The target is a cell wall-binding protein from an unclassified Paenibacillus.

Target sequence: MLDIGVHQIGNEGLNAVEFKTGRGGSYIPHQAVPVGDLASKPSTDPTRNGYKFGGWYTDESYTTAWNFDTHVVTDNTVLYAKWTSSTDESSAGKLAAIKKLSK

Starting minibinder sequence: SLLKKIKAKRIKKRFLKELKKKPSATIDQAIEILLEAVKKELGFSSSYDNLIKDYLSDVFFEDVPKEKQTDNTKISKKTAEKKVDKFLKELFN

Predicted complex (target, then binder):
């Protein structure tokens, strides 16, 4: 029983799981995931200066969080990084940090 | 100071030279060109690329409505030059 299920999953096609981090976000490579398998949670969270990462979502409105422990991949999938603005990394703060580099 | 003015002029000259090579530049392309010009003239480590690019995005996209902010958003040479002037004035202020 287990072997038949594993064979069926392993012989099916692969689905792309793309990680979109948005403008200013760091790159996360996409995954190729067999139908019915779990995607791997990226081991390193993406970064975006001035923002805190708030998880992966199936939609750009951040209504449905992806649960890497329970959500199987059934089709090509795009996951969107949620970003929450950080007051410590405002545009003025970014400029101040850059100015310190030039001194 | 005179040194800061010289560096700002060199950064702008390098930016404009590289931008002229692109007949239809996107904002992202302009940001990358300016980042490289700043790094070349000021000697910044690549470890600061994300910080600098994120700030440059704030500058270059300031006047672009959110729904029009894409990887393919175009920018005129004149507008790009105005954004570079603003950035350099603030950087060396």
């Amino acid at each position: 029983m287990l072997d038949i299920g594993v064979h069926q999953i392993g012989n099916e096609g692969l689905n792309a799981v793309e990680f979109k981090t948005g403008r200013g976000g760091s790159y996360i490579p996409h995954q190729a995931v067999p139908v019915g398998d779990l995607a791997s949670k990226p081991s390193t969270d993406p970064t975006r200066n001035g923002y805190k990462f708030g998880g992966w979502y199936t939609d750009e409105s951040y209504t449905t969080a992806w649960n890497f422990d329970t959500h199987v991949v059934t089709d090509n999938t795009v996951l969107y990084a949620k970003w929450t603005s950080s007051t410590d990394e405002s545009s003025a703060g970014k400029l101040a940090a850059i100015k310190k580099l030039s001194k | 100071s005179l040194l800061k003015k010289i560096k700002a002029k060199r950064i702008k000259k390098r930016f404009l030279k590289e931008l002229k090579k692109k007949p239809s530049a996107t904002i992202d392309q302009a940001i990358e060109i300016l980042l490289e010009a700043v790094k070349k003239e000021l000697g910044f480590s690549s470890s600061y690329d994300n910080l600098i690019k994120d700030y440059l995005s704030d500058v270059f996209f300031e006047d672009v409505p959110k729904e029009k902010q894409t990887d393919n958003t175009k920018i005129s040479k004149k507008t790009a030059e105005k954004k570079v002037d603003k950035f350099l004035k603030e950087l060396f202020n």

All structures here are modeled, and every effect on binding is a prediction that has not been tested experimentally.

## Mutant 1: Asp58Tyr

In the starting design, the first reference, Asp58 of binder helix 3 hydrogen-bonds to target Ser91 and forms a salt bridge with Lys94. The mutant is predicted to bind better and becomes the reference. Tyr58 rests against target Ser91 and the binder shifts, so that its Asp28 meets target Arg48 and Tyr51 and its Asn50 hydrogen-bonds to target Asn49. The gain may owe as much to these contacts as to the ring itself.

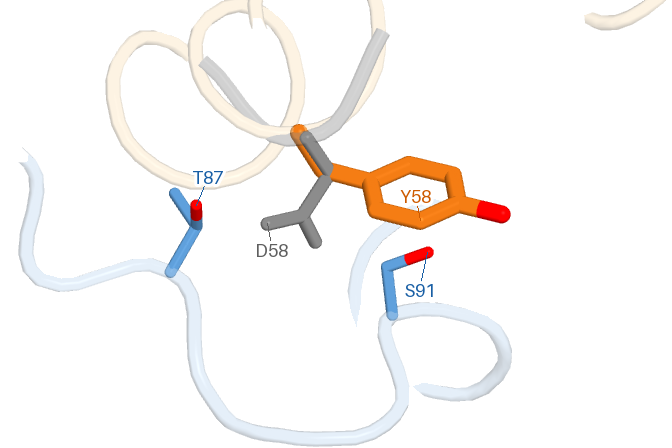
Asp58Tyr near target Thr87 and Ser91 (blue), with the old side chain in gray, the new one in orange and the old binder laid onto the new pose. In every panel, a dashed line is a polar contact in that particular model; the discussion ignores those that don't recur across predictions.

## Mutant 2: Tyr55Phe/Gln69Ile

Tyr55 in binder helix 3 lies against target Ser91, Lys94, Leu95 and Ile98, while binder loop residue Gln69 pairs its backbone with that of target Ser85. Together the changes are predicted to destabilize the complex greatly. No reliable placement emerges, so the cause could be the missing hydroxyl, the branched loop residue or both.

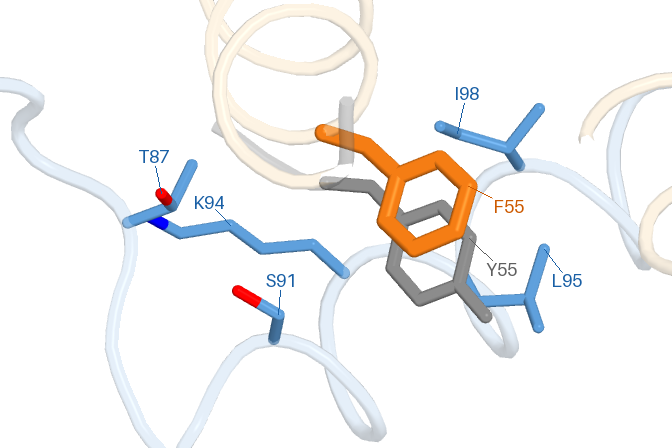
Tyr55Phe with target Thr87, Ser91, Lys94, Leu95 and Ile98.

## Mutant 3: Phe44Leu/Ile52Val

Binder loop residue Phe44 contacts target Leu101 and Ser102, and Ile52 in binder helix 3 contacts target Ile98. Predicted binding is essentially unchanged, and the reference stays. Leu44 still reaches Leu101, Val52 still reaches Ile98, and binder Leu42 picks up Ser102. This patch seems to tolerate smaller hydrophobic side chains.

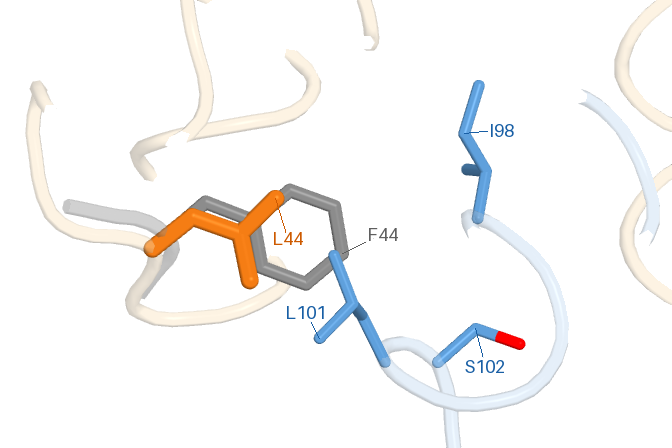
Phe44Leu beside target Ile98, Leu101 and Ser102.

## Mutant 4: Phe61Asn

Phe61 in binder helix 3 sits against target Tyr51 and Ser85. With asparagine, the design is predicted to bind worse. Asn61 only grazes target Arg23, the binder shifts, and hydrogen bonds to target Tyr51, Asn49 and Ser85 disappear. The ring probably helps seat the binder so that those bonds can form.

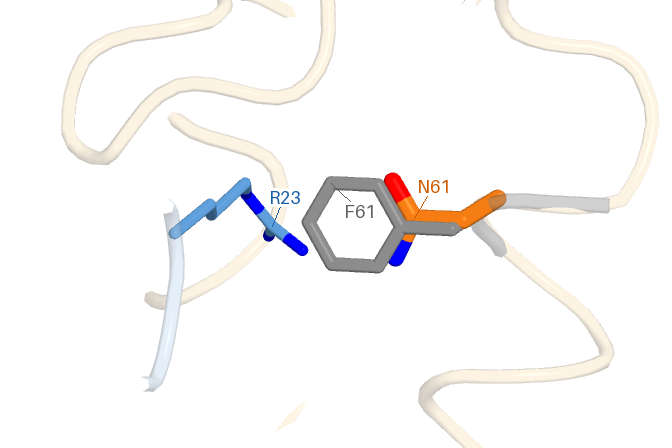
Phe61Asn near target Arg23, with the old binder laid onto the new pose.

## Mutant 5: Asn72Tyr

Binder loop residue Asn72 hydrogen-bonds to the backbone of target Glu60 and leans on target Tyr62. The change is predicted to destabilize the complex. Tyr72 finds no lasting contact, and binder Thr70 leaves target Thr84. The ring may be too bulky for the place the amide occupies.

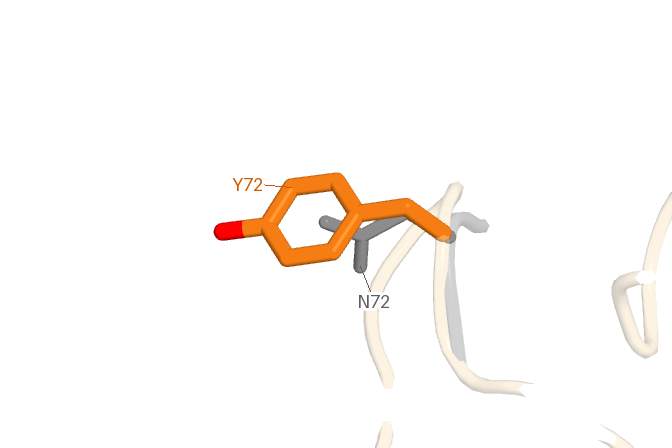
Asn72Tyr, with the old binder laid onto the new pose and no target residue close enough to draw.

## Mutant 6: Asn72Glu

Glutamate now replaces the same asparagine, the binder's link to target Glu60 and Tyr62. This mutant is also predicted to bind worse. Glu72 has no steady partner, and packing is lost at target Tyr51 and Thr84. Both results suggest that the short, neutral amide helps position this loop.

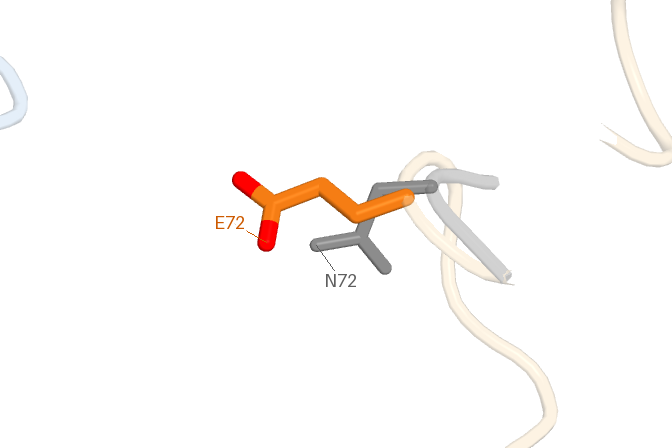
Asn72Glu, with the old binder superimposed on the new pose and no target residue near enough to show.

## Mutant 7: Asp28Asn/Asn50Gln

Asp28 in binder helix 2 forms a salt bridge with target Arg48 and both touches and hydrogen-bonds to Tyr51. Asn50 in binder helix 3 hydrogen-bonds to target Asn49. The double mutant is predicted to bind worse. In a shifted pose, Asn28 has no persistent contact, Gln50 only brushes Tyr51, and contacts with target Ser85 are lost. The missing charge is a plausible cause, but the longer side chain at 50 may contribute.

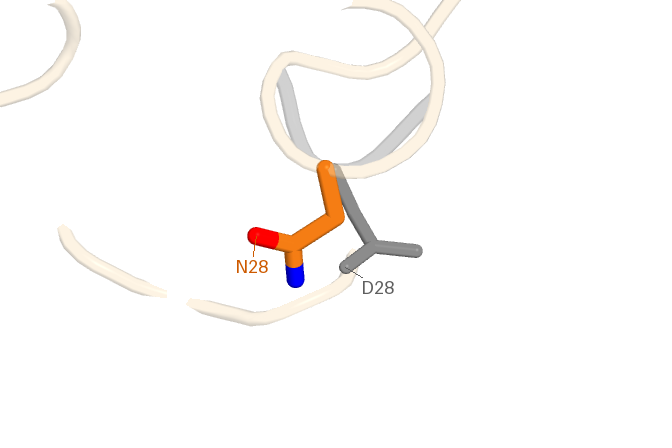
Asp28Asn, with the old binder laid onto the new pose and no target residue within drawing range.

## Mutant 8: Tyr58Ile

The reference's Tyr58 rests on Ser91 of the target helix. Isoleucine here is predicted to destabilize the complex, and the binder's placement becomes uncertain. Hydrophobicity alone seems insufficient: isoleucine offers neither tyrosine's flat ring nor the polar contacts of the original aspartate.

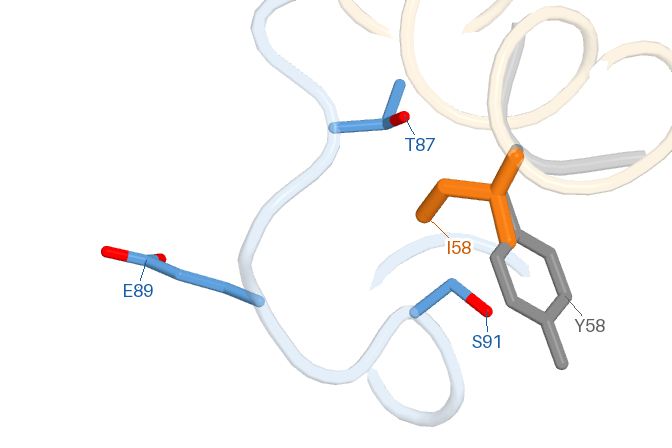
Tyr58Ile near target Thr87, Glu89 and Ser91, with the mutant laid onto the earlier design's pose.

## Mutant 9: Asn50Met

Binder Asn50 both touches and hydrogen-bonds to Asn49 in a target loop. The methionine mutant is predicted to bind worse. Met50 hardly meets Asn49, and binder Asp71 loses its packing against target Arg48. A nonpolar side chain likely suits this polar spot poorly.

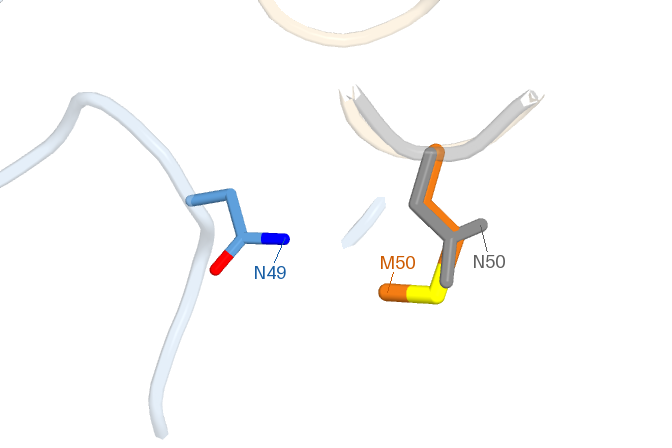
Asn50Met beside target Asn49, with the old binder laid onto the new pose.

## Mutant 10: Thr70Asn

Thr70, in the loop after binder helix 3, lies against Thr84 on a target strand. The mutant is predicted to bind far worse, with no dependable pose to explain why. Asparagine may offer too little nonpolar surface or favor a different loop shape.

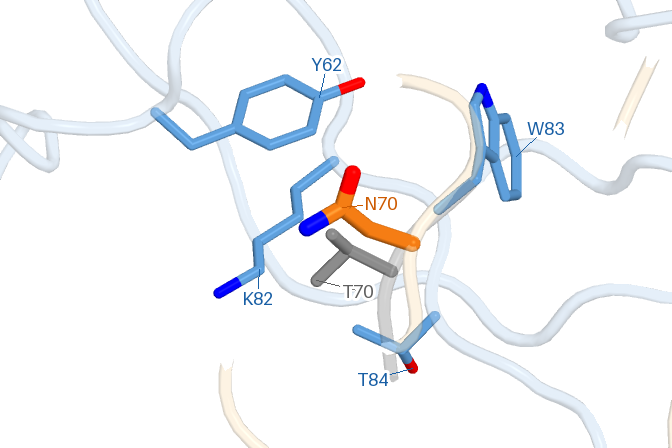
Thr70Asn with target Tyr62, Lys82, Trp83 and Thr84.

## Mutant 11: Glu32Asp/Tyr48His

Glu32 in binder helix 2 only skims target Arg23, and Tyr48 in binder helix 3 contacts target Leu101. The pair is predicted to stabilize the complex, and both changes enter the reference. Asp32 settles against Arg23 in a salt bridge, while His48 keeps the Leu101 contact. The shorter acid may place its charge better, though neither change is tested alone.

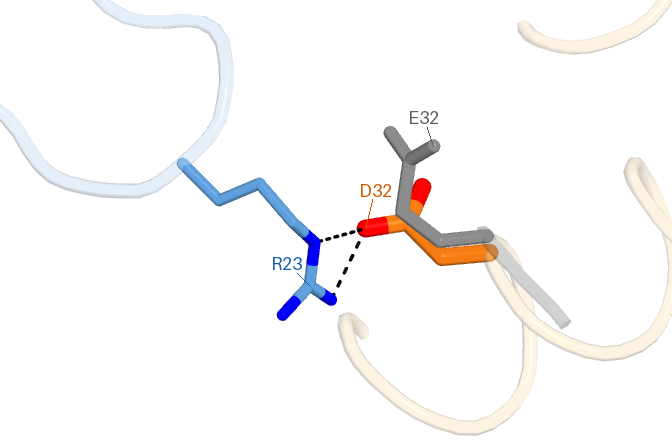
Glu32Asp beside target Arg23.

## Mutant 12: Lys53Ser

Lys53 in binder helix 3 holds its positive charge close to target Arg48. The serine mutant is predicted to bind better and takes over as the reference. Ser53 makes only faint contact with target Asn49, and binder Asp28 loses its packing against target Tyr51, so the gain probably comes from relieving repulsion.

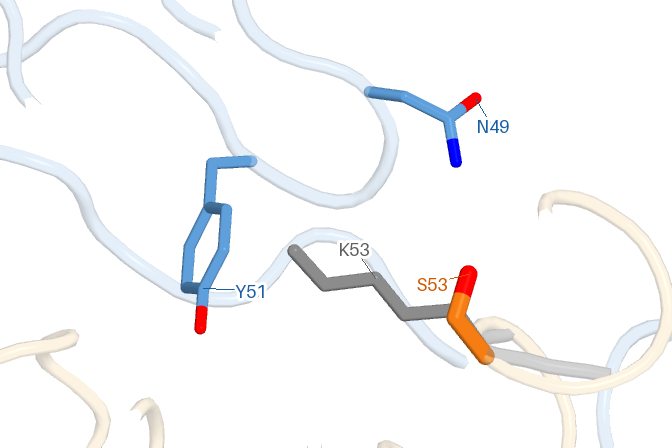
Lys53Ser near target Asn49 and Tyr51.

## Mutant 13: Asp28Lys

Binder Asp28 now forms salt bridges with target Arg23 and Arg48 and a hydrogen bond with Tyr51. Reversing its charge is predicted to destabilize the complex severely. The binder has no well-defined pose, likely because lysine repels the arginines that aspartate attracts.

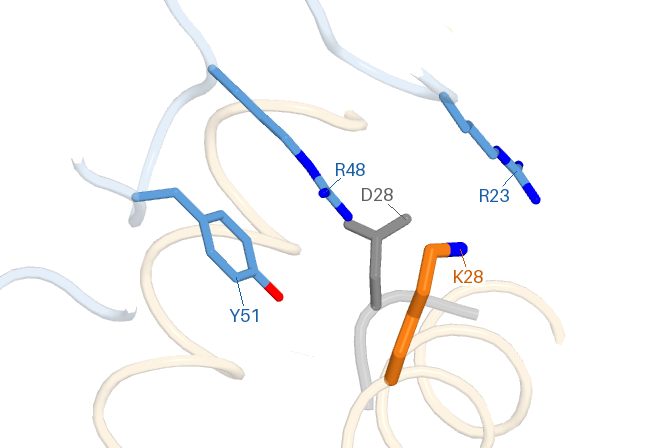
Asp28Lys with target Arg23, Arg48 and Tyr51.

## Mutant 14: Asp28Lys/Ser57Phe

The same charge reversal beside the target arginines is combined with a change at Ser57 in binder helix 3, which scarcely reaches target Thr87. Again the design is predicted to bind far worse and cannot be placed reliably. Asp28Lys alone suffices for such a loss; Phe57 does not rescue it, and its own effect is unknown.

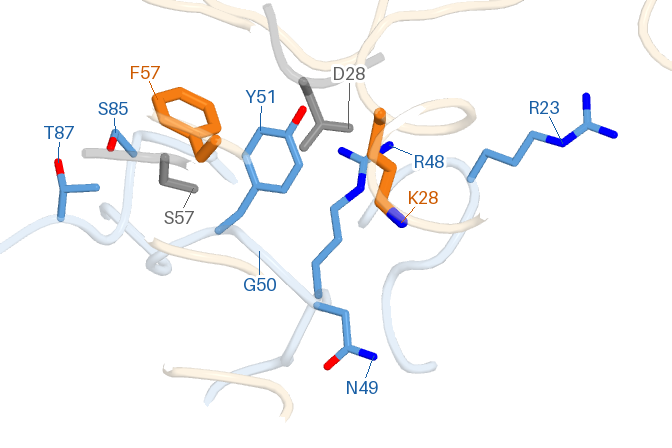
Asp28Lys/Ser57Phe with target residues including Arg23, Arg48, Tyr51 and Thr87.

## Mutant 15: Phe61Asn

This change returns on the current reference, where binder Phe61 still contacts target Tyr51 and Ser85. Here it is predicted to destabilize the complex greatly. Asn61 keeps Ser85 but not Tyr51, and other helix 3 contacts rearrange, leaving target Ala92 and adding Gly50, Ser91 and Lys94. These apparently cannot make up for the lost aromatic packing.

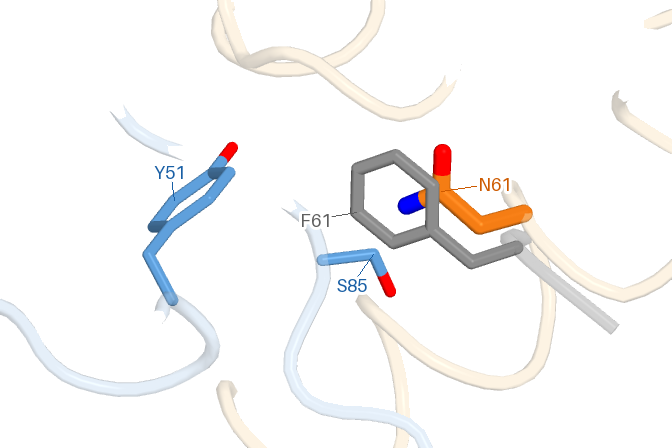
Phe61Asn beside target Tyr51 and Ser85.

## Mutant 16: Ile52Lys

Binder Ile52 makes a hydrophobic contact with Ile98 on the target helix. With lysine, the design is predicted to bind far worse. Lys52 ends up near the like charge of target Arg48, and binder Asp28 and Asp32 lose contacts with target Arg23. Since valine is tolerated in mutant 3, the position probably needs nonpolar character more than an exact size.

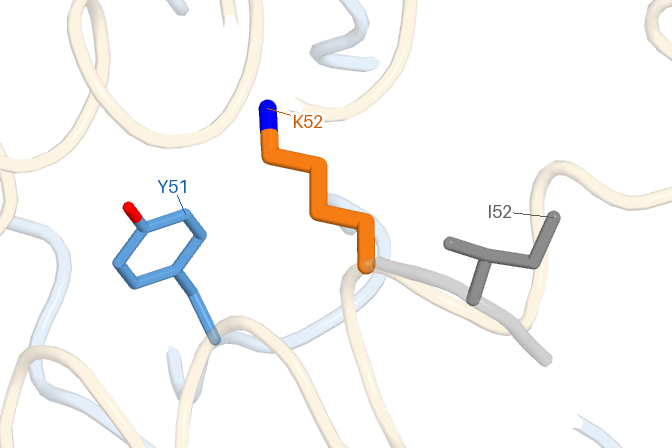
Ile52Lys near target Tyr51, with the old binder laid onto the new pose.

## Mutant 17: Thr70Tyr

In the current reference, binder Thr70 leans on target Trp83. The mutant is predicted to bind about equally well and is not carried forward. Tyr70 lies against target Lys82 and Thr84 instead. Threonine and tyrosine may both supply packing surface that asparagine lacks.

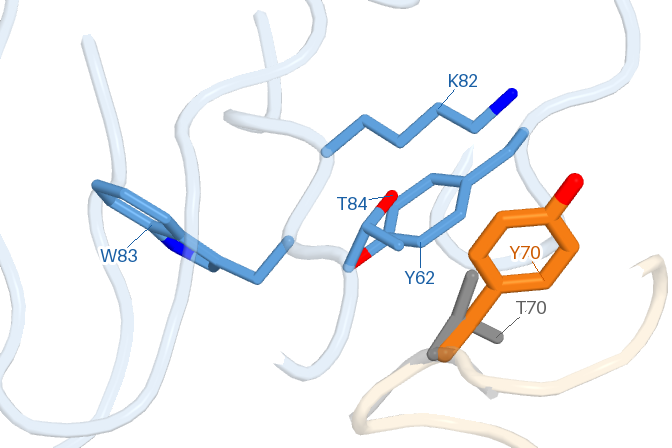
Thr70Tyr with target Tyr62, Lys82, Trp83 and Thr84.

## Mutant 18: Gln69Asn

Binder loop residue Gln69 hydrogen-bonds to target Ser85, backbone to backbone. Shortening its side chain is predicted to stabilize the complex, and the mutant becomes the reference. Asn69 makes the same bond, so the contacts do not explain the gain.

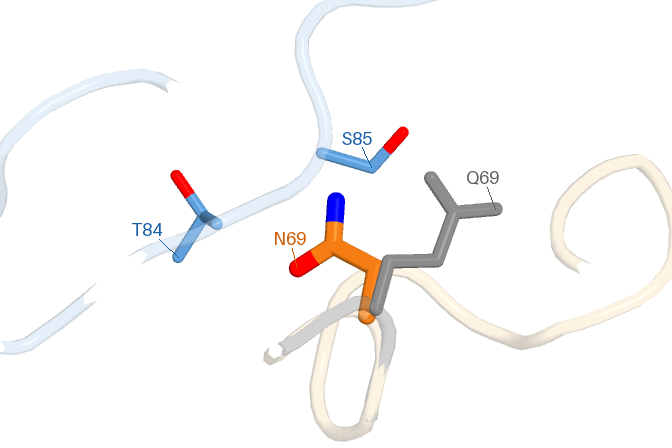
Gln69Asn beside target Thr84 and Ser85.

## The final design

Mutant 18 is the best overall. It carries Glu32Asp/Tyr48His/Lys53Ser/Asp58Tyr/Gln69Asn and is predicted to bind far better than the starting design, with a confidently modeled interface.

Final sequence: SLLKKIKAKRIKKRFLKELKKKPSATIDQAIDILLEAVKKELGFSSSHDNLISDYLSYVFFEDVPKEKNTDNTKISKKTAEKKVDKFLKELFN

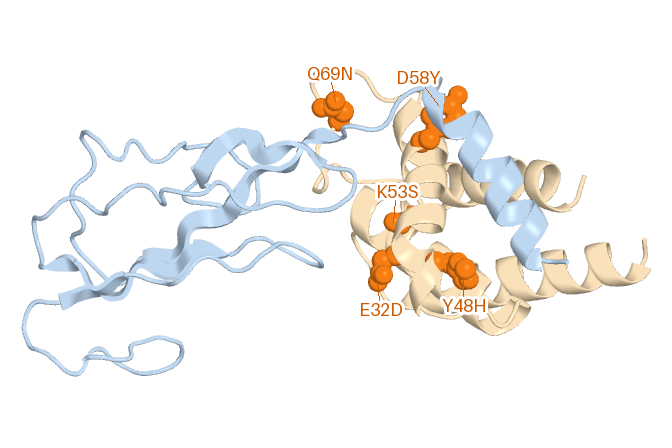
The whole final complex, with the target in pale blue, the binder in pale orange and side chains that differ from the start as orange spheres.

## What this target wants from a binder

Opposite target Arg23 and Arg48, the predictions favor acidic side chains, supplied by binder Asp28, Asp32 and Asp71, with a small neutral residue at 53. Along the target helix from Leu95 to Leu101, they favor hydrophobic packing from binder positions 44, 51, 52, 55 and 91, with Asp54 pairing with target Lys94. Aromatic rings are preferred at binder 58, against target Ser91, and at 61, against target Tyr51.

In the binder loop, the favored design bonds the backbones of 69 and 71 to target Ser85 and Trp83, with asparagine at 69 and 72 and threonine or tyrosine at 70. Asparagine is also preferred at 50, facing target Asn49. The predictions argue against lysine at 28, 52 or 53, removing the rings at 58 or 61, asparagine at 70, and longer side chains at 50 or 72.